The target is a GlcG/HbpS family heme-binding protein from Acinetobacter.

Target sequence: MIGFEQSFELIHCAIKVAREEQFKPMAIVVVDTSGNIVCSGRDNGANFMRHEIAYGKAVAAIGMQTNTRQLVKKSQDMPVFFNSIATAIDKPFIPQTGAILICKEDDVIGAIGASGGTGDQDEMILVKAIEHLKLSWK

Starting binder, a minibinder: RSLNLLDYQLVYAGLDKRTGTYIFVFRDLKNPSYTLPFFVPSSRLDVKMEDEGDTRKVYFYDKNGNFLYEVTAKR

Computed backbone of the complex, before any changes:
Amino acid sequence: MIGFEQSFELIHCAIKVAREEQFKPMAIVVVDTSGNIVCSGRDNGANFMRHEIAYGKAVAAIGMQTNTRQLVKKSQDMPVFFNSIATAIDKPFIPQTGAILICKEDDVIGAIGASGGTGDQDEMILVKAIEHLKLSWK
Amino acid sequence: RSLNLLDYQLVYAGLDKRTGTYIFVFRDLKNPSYTLPFFVPSSRLDVKMEDEGDTRKVYFYDKNGNFLYEVTAKR
Repeated sequence: MIGFEQSFELIHCAIKVAREEQFKPMAIVVVDTSGNIVCSGRDNGANFMRHEIAYGKAVAAIGMQTNTRQLVKKSQDMPVFFNSIATAIDKPFIPQTGAILICKEDDVIGAIGASGGTGDQDEMILVKAIEHLKLSWK
Repeated sequence: RSLNLLDYQLVYAGLDKRTGTYIFVFRDLKNPSYTLPFFVPSSRLDVKMEDEGDTRKVYFYDKNGNFLYEVTAKR
């Protein structure tokens, strides 16, 4: 299970990447394997909805055990199923690009989600942060 | 298990008892118009802070009292 220290460093690194790339301000949320928030951050100019969207993406990644990029087409193909999940859980659920699983070796230890740019931009800063900390993702 | 943020000033640190959230706000000394708040559920950890000269250290412990992490920034 991902700890606070890794989560703090991931968020710091991801926001730094977003600033260097001159992306729009990001909100970033790390959840543990139960979908509970470990740590979050929100850069200047990212509004409260960015936090909620980042959180919902991270929940979708950990709940579905995959990157949210892999959920986009599935949610379009099975909207009744995905909407049913969203109403059944007590957390936001947003199966859109911008969240990935955090892995140590082959074990999933948590998920991280971002919102602020495009879904591709949101995902890219997370991948770079994970690789910078010498973790793996899927 | 530490992070050196001496390029940052810790301009706010507190517990919001209403939401159960520790809030830390760091100002980037190289880009002072930028601040970065961090939010950590108080249900996950305990926090202690110490000042030493012009720096402040933030210590994070799990709810069992085990040391997790230390962050150092300018005051």

Every structure and binding outcome here comes from computation, and none from experiment.

## Trial 1: S33->K

Binder S33, in a loop, only grazes target N44. Does S33->K enhance affinity over the template, the best design so far?

Prediction: No, it is comparable, and the template stays. K33 finds no lasting partner. Elsewhere, binder Y8 gains a hydrogen bond to target H12, while binder R44 loses contacts with target I37 and V38.

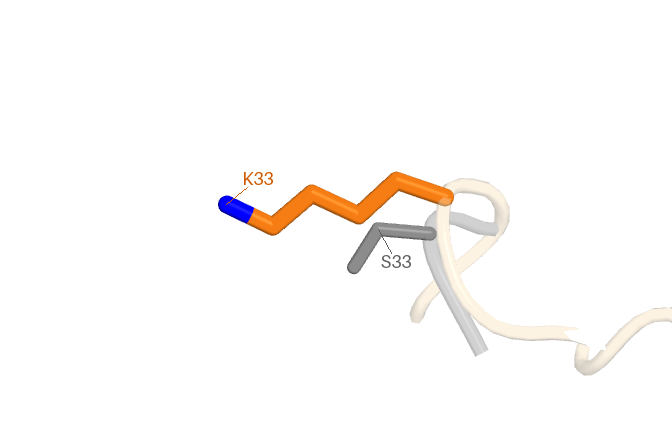
S33->K, with the old binder laid onto the new pose; close-ups show old side chains in gray, new ones in orange and target residues in blue, though none is near enough here. These views use one predicted model apiece and draw its polar contacts as dashes; the text goes by what most predictions agree on, which may be fewer bonds.

## Trial 2: R1->M

Binder R1, on strand 1, brushes target E5. Is R1->M expected to keep, gain or lose binding?

Prediction: Likely to keep it, so R1 stays. M1 packs against E5, and binder L5 meets target H12, but these additions seem to count for little.

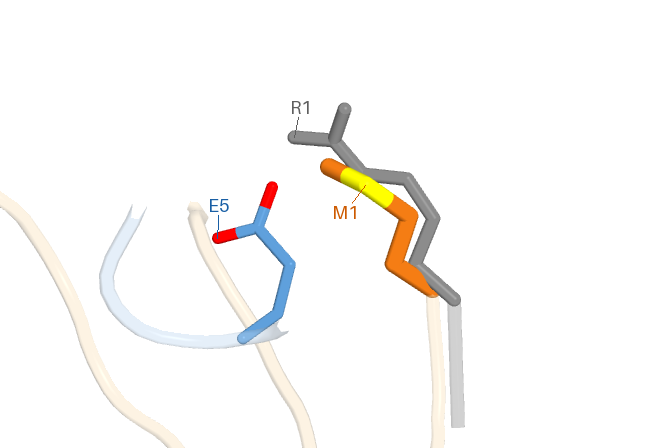
R1->M beside target E5.

## Trial 3: Y34->H, T35->I, F60->H

On binder strand 4, Y34 rests on target R19, and T35 skims target R19, D43 and N44. Binder F60, on strand 6, packs against target F4. Do Y34->H, T35->I and F60->H weaken the hold?

Prediction: Yes, the hold is reduced, and the template stays. No reliable bound arrangement emerges. A polar histidine may suit F4 poorly, but the substitutions cannot be judged separately.

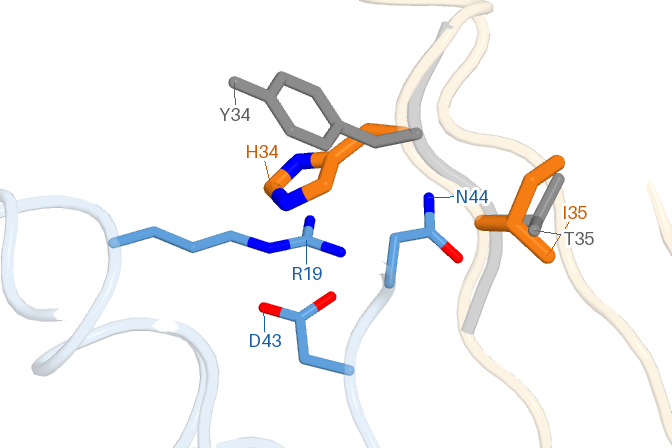
Y34->H and T35->I, laid onto the earlier design's pose, near target R19, D43 and N44.

## Trial 4: P37->T

Binder P37, on strand 4, packs against target R42 and shares a backbone hydrogen bond with it. Does binding get worse or better with P37->T?

Prediction: Much better, most likely, and this becomes the template. T37 keeps the backbone bond but gives up the packing. Binder L5 now packs on target H12, binder F39 packs on target S40, and binder Y8 hydrogen-bonds to target R19.

Proline lacks a backbone NH and constrains a strand, whereas threonine favors extended structure. Strand 4 probably pairs more comfortably with the target's strand as a result.

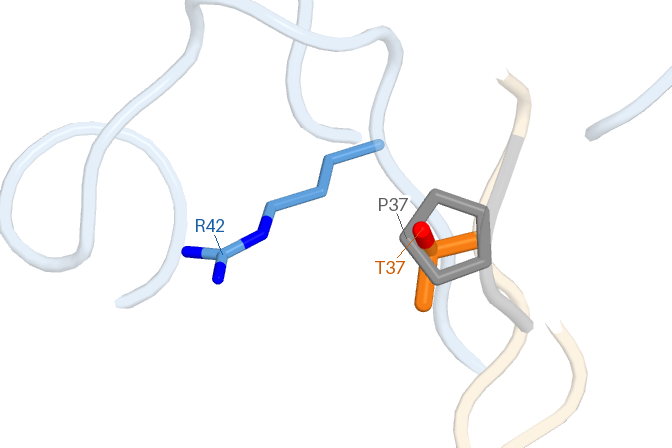
P37->T beside target R42.

## Trial 5: T37->N, L45->S, L68->F

Binder T37 pairs with the backbone of target R42. Binder L45, in a loop, packs on target F4, while binder L68, on strand 7, grazes target F4 and E5. What is the expected outcome of T37->N, L45->S and L68->F?

Prediction: Binding is likely much impaired, so none is kept. N37 retains the backbone bond and F68 reaches F4, but S45 loses steady contact. Less hydrophobic cover from position 45 and asparagine's weaker preference for strands are both plausible causes.

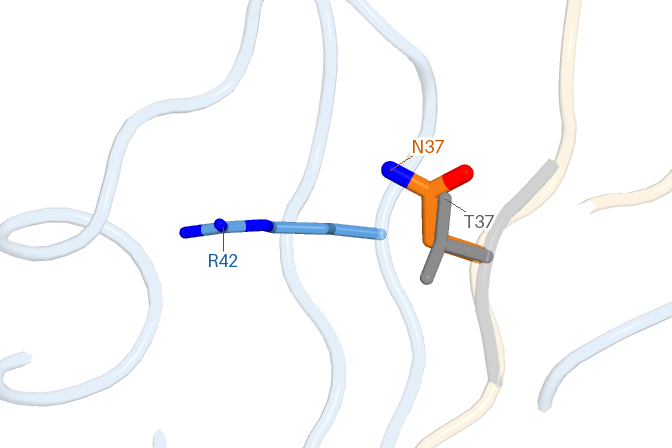
T37->N beside target R42.

## Trial 6: L5->I

Binder L5, in a loop, lies against target H12. Does L5->I enhance affinity over the template?

Prediction: No, it is diminished, and L5 stays. I5 hardly reaches H12, and binder F39 stops packing on target S40. Isoleucine branches closer to the backbone, which may make it a poorer fit despite equal size.

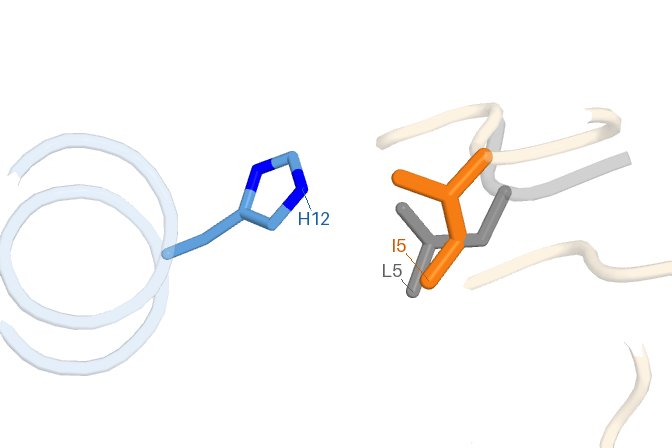
L5->I beside target H12.

## Trial 7: F39->P

Binder F39, on strand 4, forms a backbone hydrogen bond with target S40 and packs on target S40 and R42. Should F39->P keep, gain or lose binding?

Prediction: Likely to lose it heavily, so F39 stays. The model finds no convincing complex. Proline removes both the aromatic ring and the backbone NH, probably disrupting the pairing between binder and target strands.

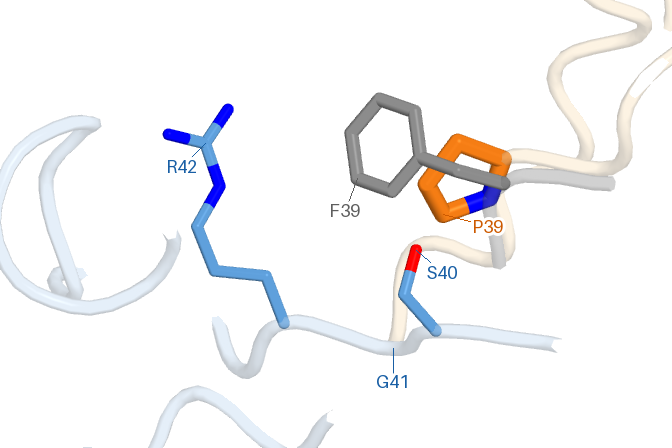
F39->P near target S40, G41 and R42.

## Trial 8: Y69->K

Binder Y69, on strand 7, covers target F4, E5, F8 and E9 and hydrogen-bonds to E9. Does Y69->K loosen the hold?

Prediction: No, the hold is about the same, and Y69 stays. K69 packs on the same helical residues and forms a salt bridge with E9. Its hydrocarbon stem apparently stands in for the ring, while the charge brings no net benefit.

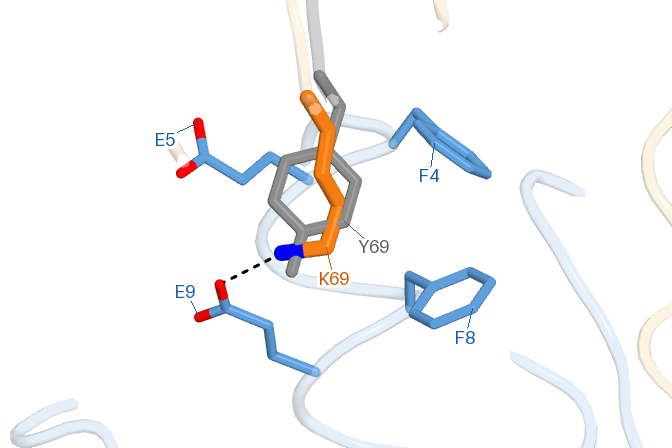
Y69->K against target F4, E5, F8 and E9.

## Trial 9: D28->Y, P41->F, R44->K

Binder D28, on strand 3, forms a salt bridge with target R19, and binder P41 packs on target I37. Binder R44, in a loop, forms a salt bridge with target D32 and touches target V38. Is binding worse or better with D28->Y, P41->F and R44->K?

Prediction: Far worse, most likely, and the template stays. Y28 merely packs on R19, F41 still meets I37, and K44 keeps the salt bridge but leaves V38. Binder T35 loses a backbone hydrogen bond to target N44. The lost charge pair at R19 or the bulk at position 41 could be responsible.

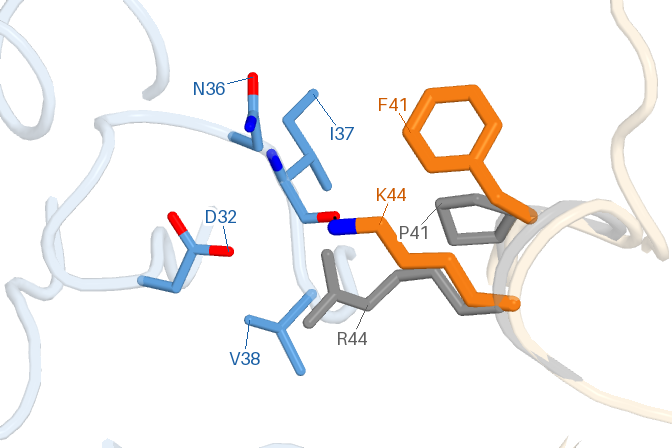
R44->K and P41->F near target D32, N36, I37 and V38.

## Trial 10: Y34->K

Binder Y34 packs on target R19. How is Y34->K expected to compare with the template?

Prediction: Binding is likely improved, and this becomes the template. K34 packs on target N44 instead, and binder T35 gains a hydrogen bond to N44 as binder S33 loses one. A flexible side chain may help this end of strand 4 settle, though the contacts offer no firm explanation.

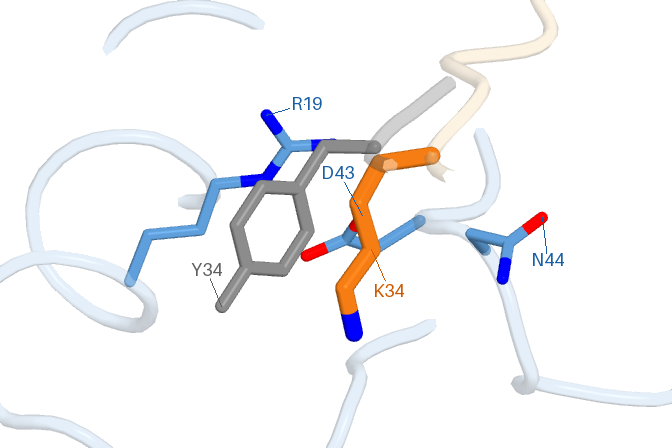
Y34->K near target R19, D43 and N44.

## Trial 11: Q9->R

Binder Q9, on strand 2, has no lasting contact with the target. Does Q9->R enhance affinity?

Prediction: No, it is comparable, and Q9 stays. R9 finds no partner either, so its charge presumably has little to act on.

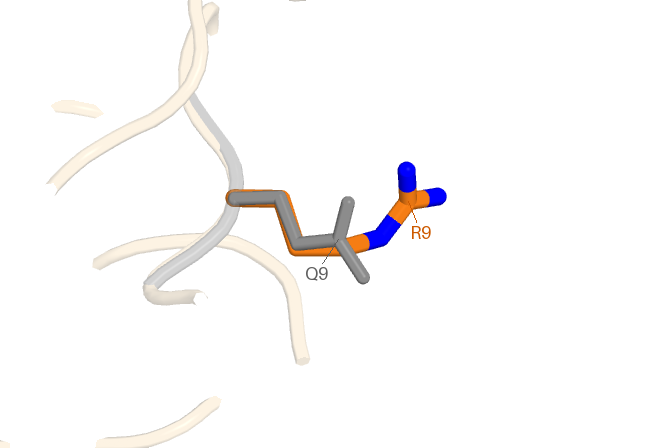
Q9->R, with no target residue near enough to draw.

## Trial 12: Y69->L

Binder Y69 still packs on target F4, E5, F8 and E9, with a hydrogen bond to E9. Will Y69->L keep, gain or lose binding?

Prediction: Likely to keep it, and the template is unchanged. L69 covers F4, E5 and F8 but lets go of E9, while binder K34 picks up target R19. Taken with trial 8, this suggests that packing matters more here than a polar bond to E9.

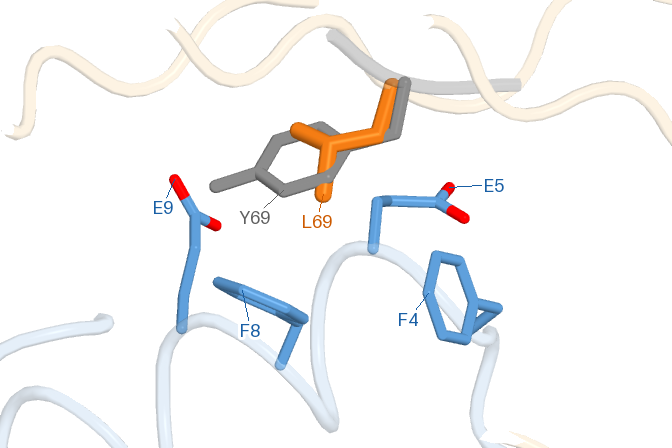
Y69->L near target F4, E5, F8 and E9.

## Trial 13: F39->Y

Binder F39 pairs with the backbone of target S40 and packs on target R42. Does F39->Y reduce the hold?

Prediction: No, the hold is essentially unaffected, and F39 stays. Y39 preserves the pairing, packs on S40 and R42, and hydrogen-bonds to R42, while binder K34 leaves target N44. Unlike proline, tyrosine retains the ring and backbone NH, which may be all this position needs.

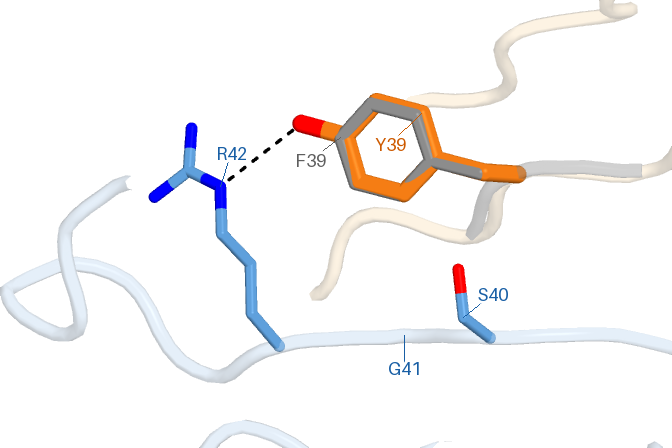
F39->Y near target S40, G41 and R42.

## Trial 14: F38->H, P41->K, Y69->Q

Binder F38, on strand 4, packs against target F8, I11 and H12. Binder P41 touches target I37, and binder Y69 spans target F4, E5, F8 and E9. Do F38->H, P41->K and Y69->Q make binding worse or better?

Prediction: Much worse, most likely, so none is kept. No dependable pose is found. All three make hydrophobic contacts more polar. Since position 69 tolerates lysine and leucine, suspicion falls more on positions 38 and 41, though neither is tested alone.

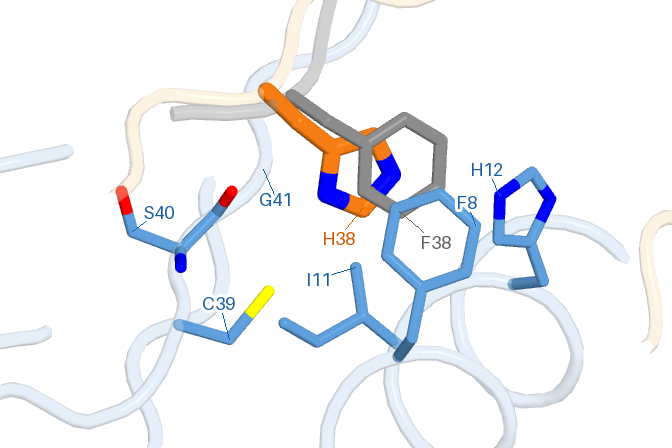
F38->H among target F8, I11, H12, C39, S40 and G41.

## Trial 15: R1->G, L45->V, Y69->L

Binder R1 grazes target E5, binder L45 packs on target F4, and binder Y69 covers target F4, E5, F8 and E9. What outcome is expected from R1->G, L45->V and Y69->L?

Prediction: Binding is likely improved, and all three enter the template. G1 still only brushes E5, V45 stays on F4, and L69 packs on F4, E5 and F8. Binder L68 now reaches F4 too, and binder K34 meets target R19.

Smaller side chains may let the binder close around F4. Y69->L alone made no clear difference, so the gain seems to need at least one of its companions.

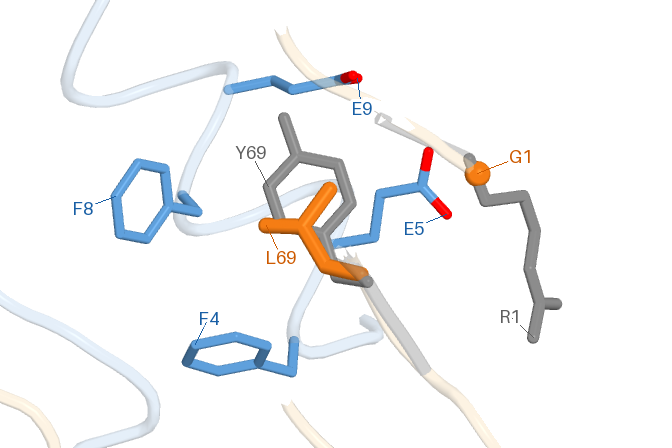
Y69->L and R1->G near target F4, E5, F8 and E9.

## Trial 16: L3->Y, T37->P, L69->Y

Binder L3, on strand 1, packs on target F8. Binder T37 pairs with target R42, and binder L69 covers target F4, E5 and F8. Do L3->Y, T37->P and L69->Y enhance affinity?

Prediction: No, it is greatly diminished, and the template stays. Y3 adds contacts with target E9 and H12, Y69 regains E9, and P37 keeps the backbone bond and packs on R42. However, binder V45 and L68 both leave F4, and binder F39 leaves R42. Proline is a suspect given trial 4, though the tyrosines may also push the binder out of position.

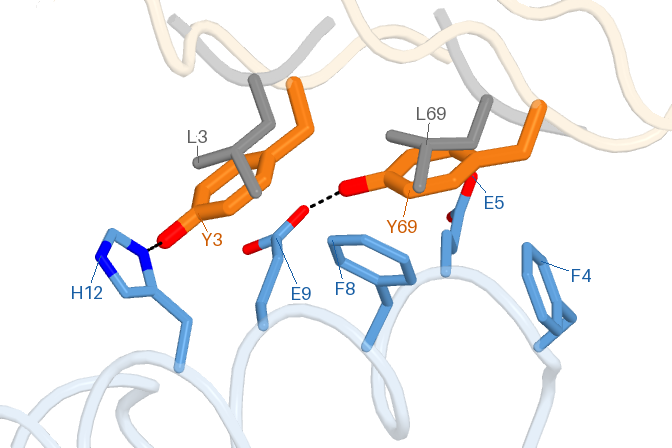
L69->Y and L3->Y near target F4, E5, F8, E9 and H12.

## Trial 17: K34->Y, T37->L, N64->K

Binder K34 rests on target R19, binder T37 pairs with target R42, and binder N64, in a loop, has no steady partner. Are K34->Y, T37->L and N64->K expected to keep, gain or lose binding?

Prediction: Likely to keep it, and the template stands. Y34 packs on R19 and hydrogen-bonds to target D43. L37 retains the backbone bond and packs on target R42 and N44, while K64 stays unengaged. Binder T35 loses hydrogen bonds to R19 and N44, so gains and losses may cancel.

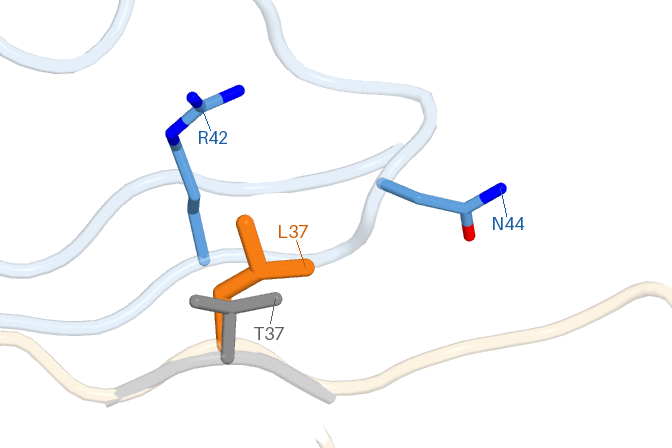
T37->L beside target R42 and N44.

## Trial 18: F60->K

Binder F60 now packs on target F4 and F8. Does F60->K weaken the hold?

Prediction: Yes, the hold is sharply reduced, and F60 stays. K60 touches F4 but loses F8. Lysine probably cannot replace a broad nonpolar ring between these phenylalanines, and its charge may be costly to bury. The histidine in trial 3 fits this reading.

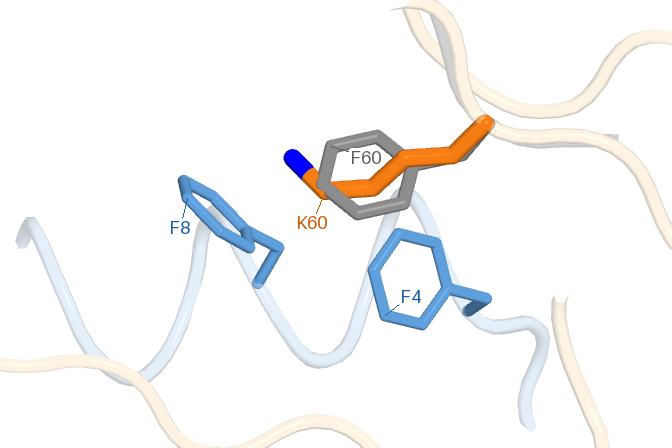
F60->K beside target F4 and F8.

## Trial 19: R44->K

Binder R44 forms a salt bridge with target D32, hydrogen-bonds to the backbone of target I37, and packs on I37 and V38. Does binding get worse or better with R44->K?

Prediction: Most likely neither, and R44 stays. K44 makes no steady contact, so the arginine's interactions appear dispensable, perhaps because water competes for them. This points toward D28->Y or P41->F as the source of the loss in trial 9.

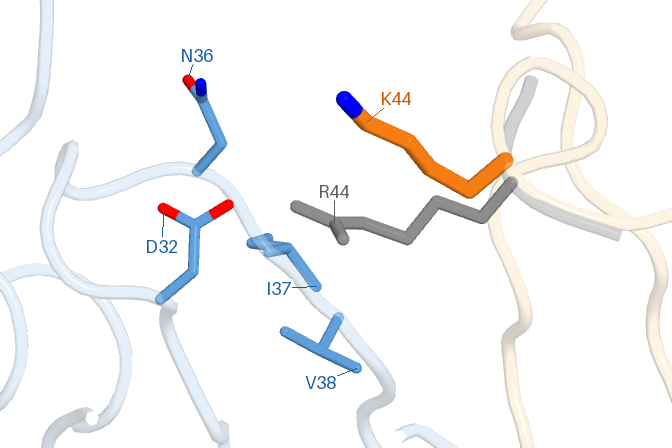
R44->K near target D32, N36, I37 and V38.

## What the target asks of a binder

The best design carries R1->G, Y34->K, P37->T, L45->V and Y69->L. It is predicted to bind far better than the starting binder, with a confidently modelled interface.

Final sequence: GSLNLLDYQLVYAGLDKRTGTYIFVFRDLKNPSKTLTFFVPSSRVDVKMEDEGDTRKVYFYDKNGNFLLEVTAKR

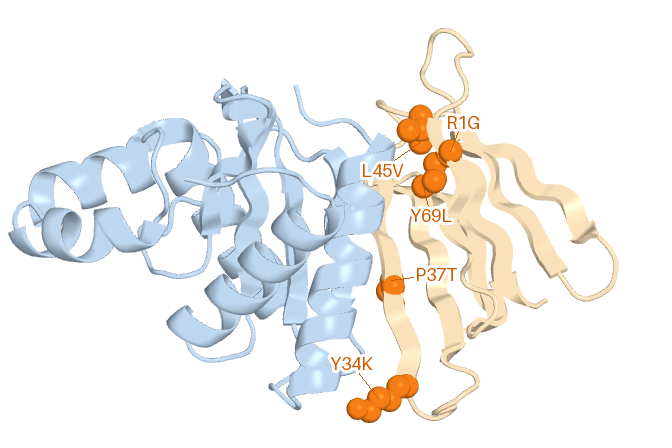
The final complex, with the target pale blue, the binder pale orange and side chains that differ from the start as orange spheres.

The predictions favor a regular binder strand 4, with T35, T37 and F39 pairing with the backbone of target N44, R42 and S40. Threonine suits position 37, and leucine appears tolerable. Position 39 accepts phenylalanine or tyrosine, and lysine has a conditional edge at 34.

They also favor nonpolar cover for the target's helix. Binder V45, F60, L68 and L69, along with V40, surround target F4, while binder L3, F38, F60, L69 and V71 meet target F8. Position 60 does best with phenylalanine, whereas 69 is permissive. Binder L5 suits target H12, and binder L36 covers target I15. Binder D28 against target R19 and binder P41 against target I37 look worth keeping, although neither is changed alone.

The predictions argue against proline at binder positions 37 and 39, lysine at 60 and isoleucine at 5, and less directly against polar residues at 38 and 45. Extra polar bonds to target E9 or R42 bring no predicted gain on their own.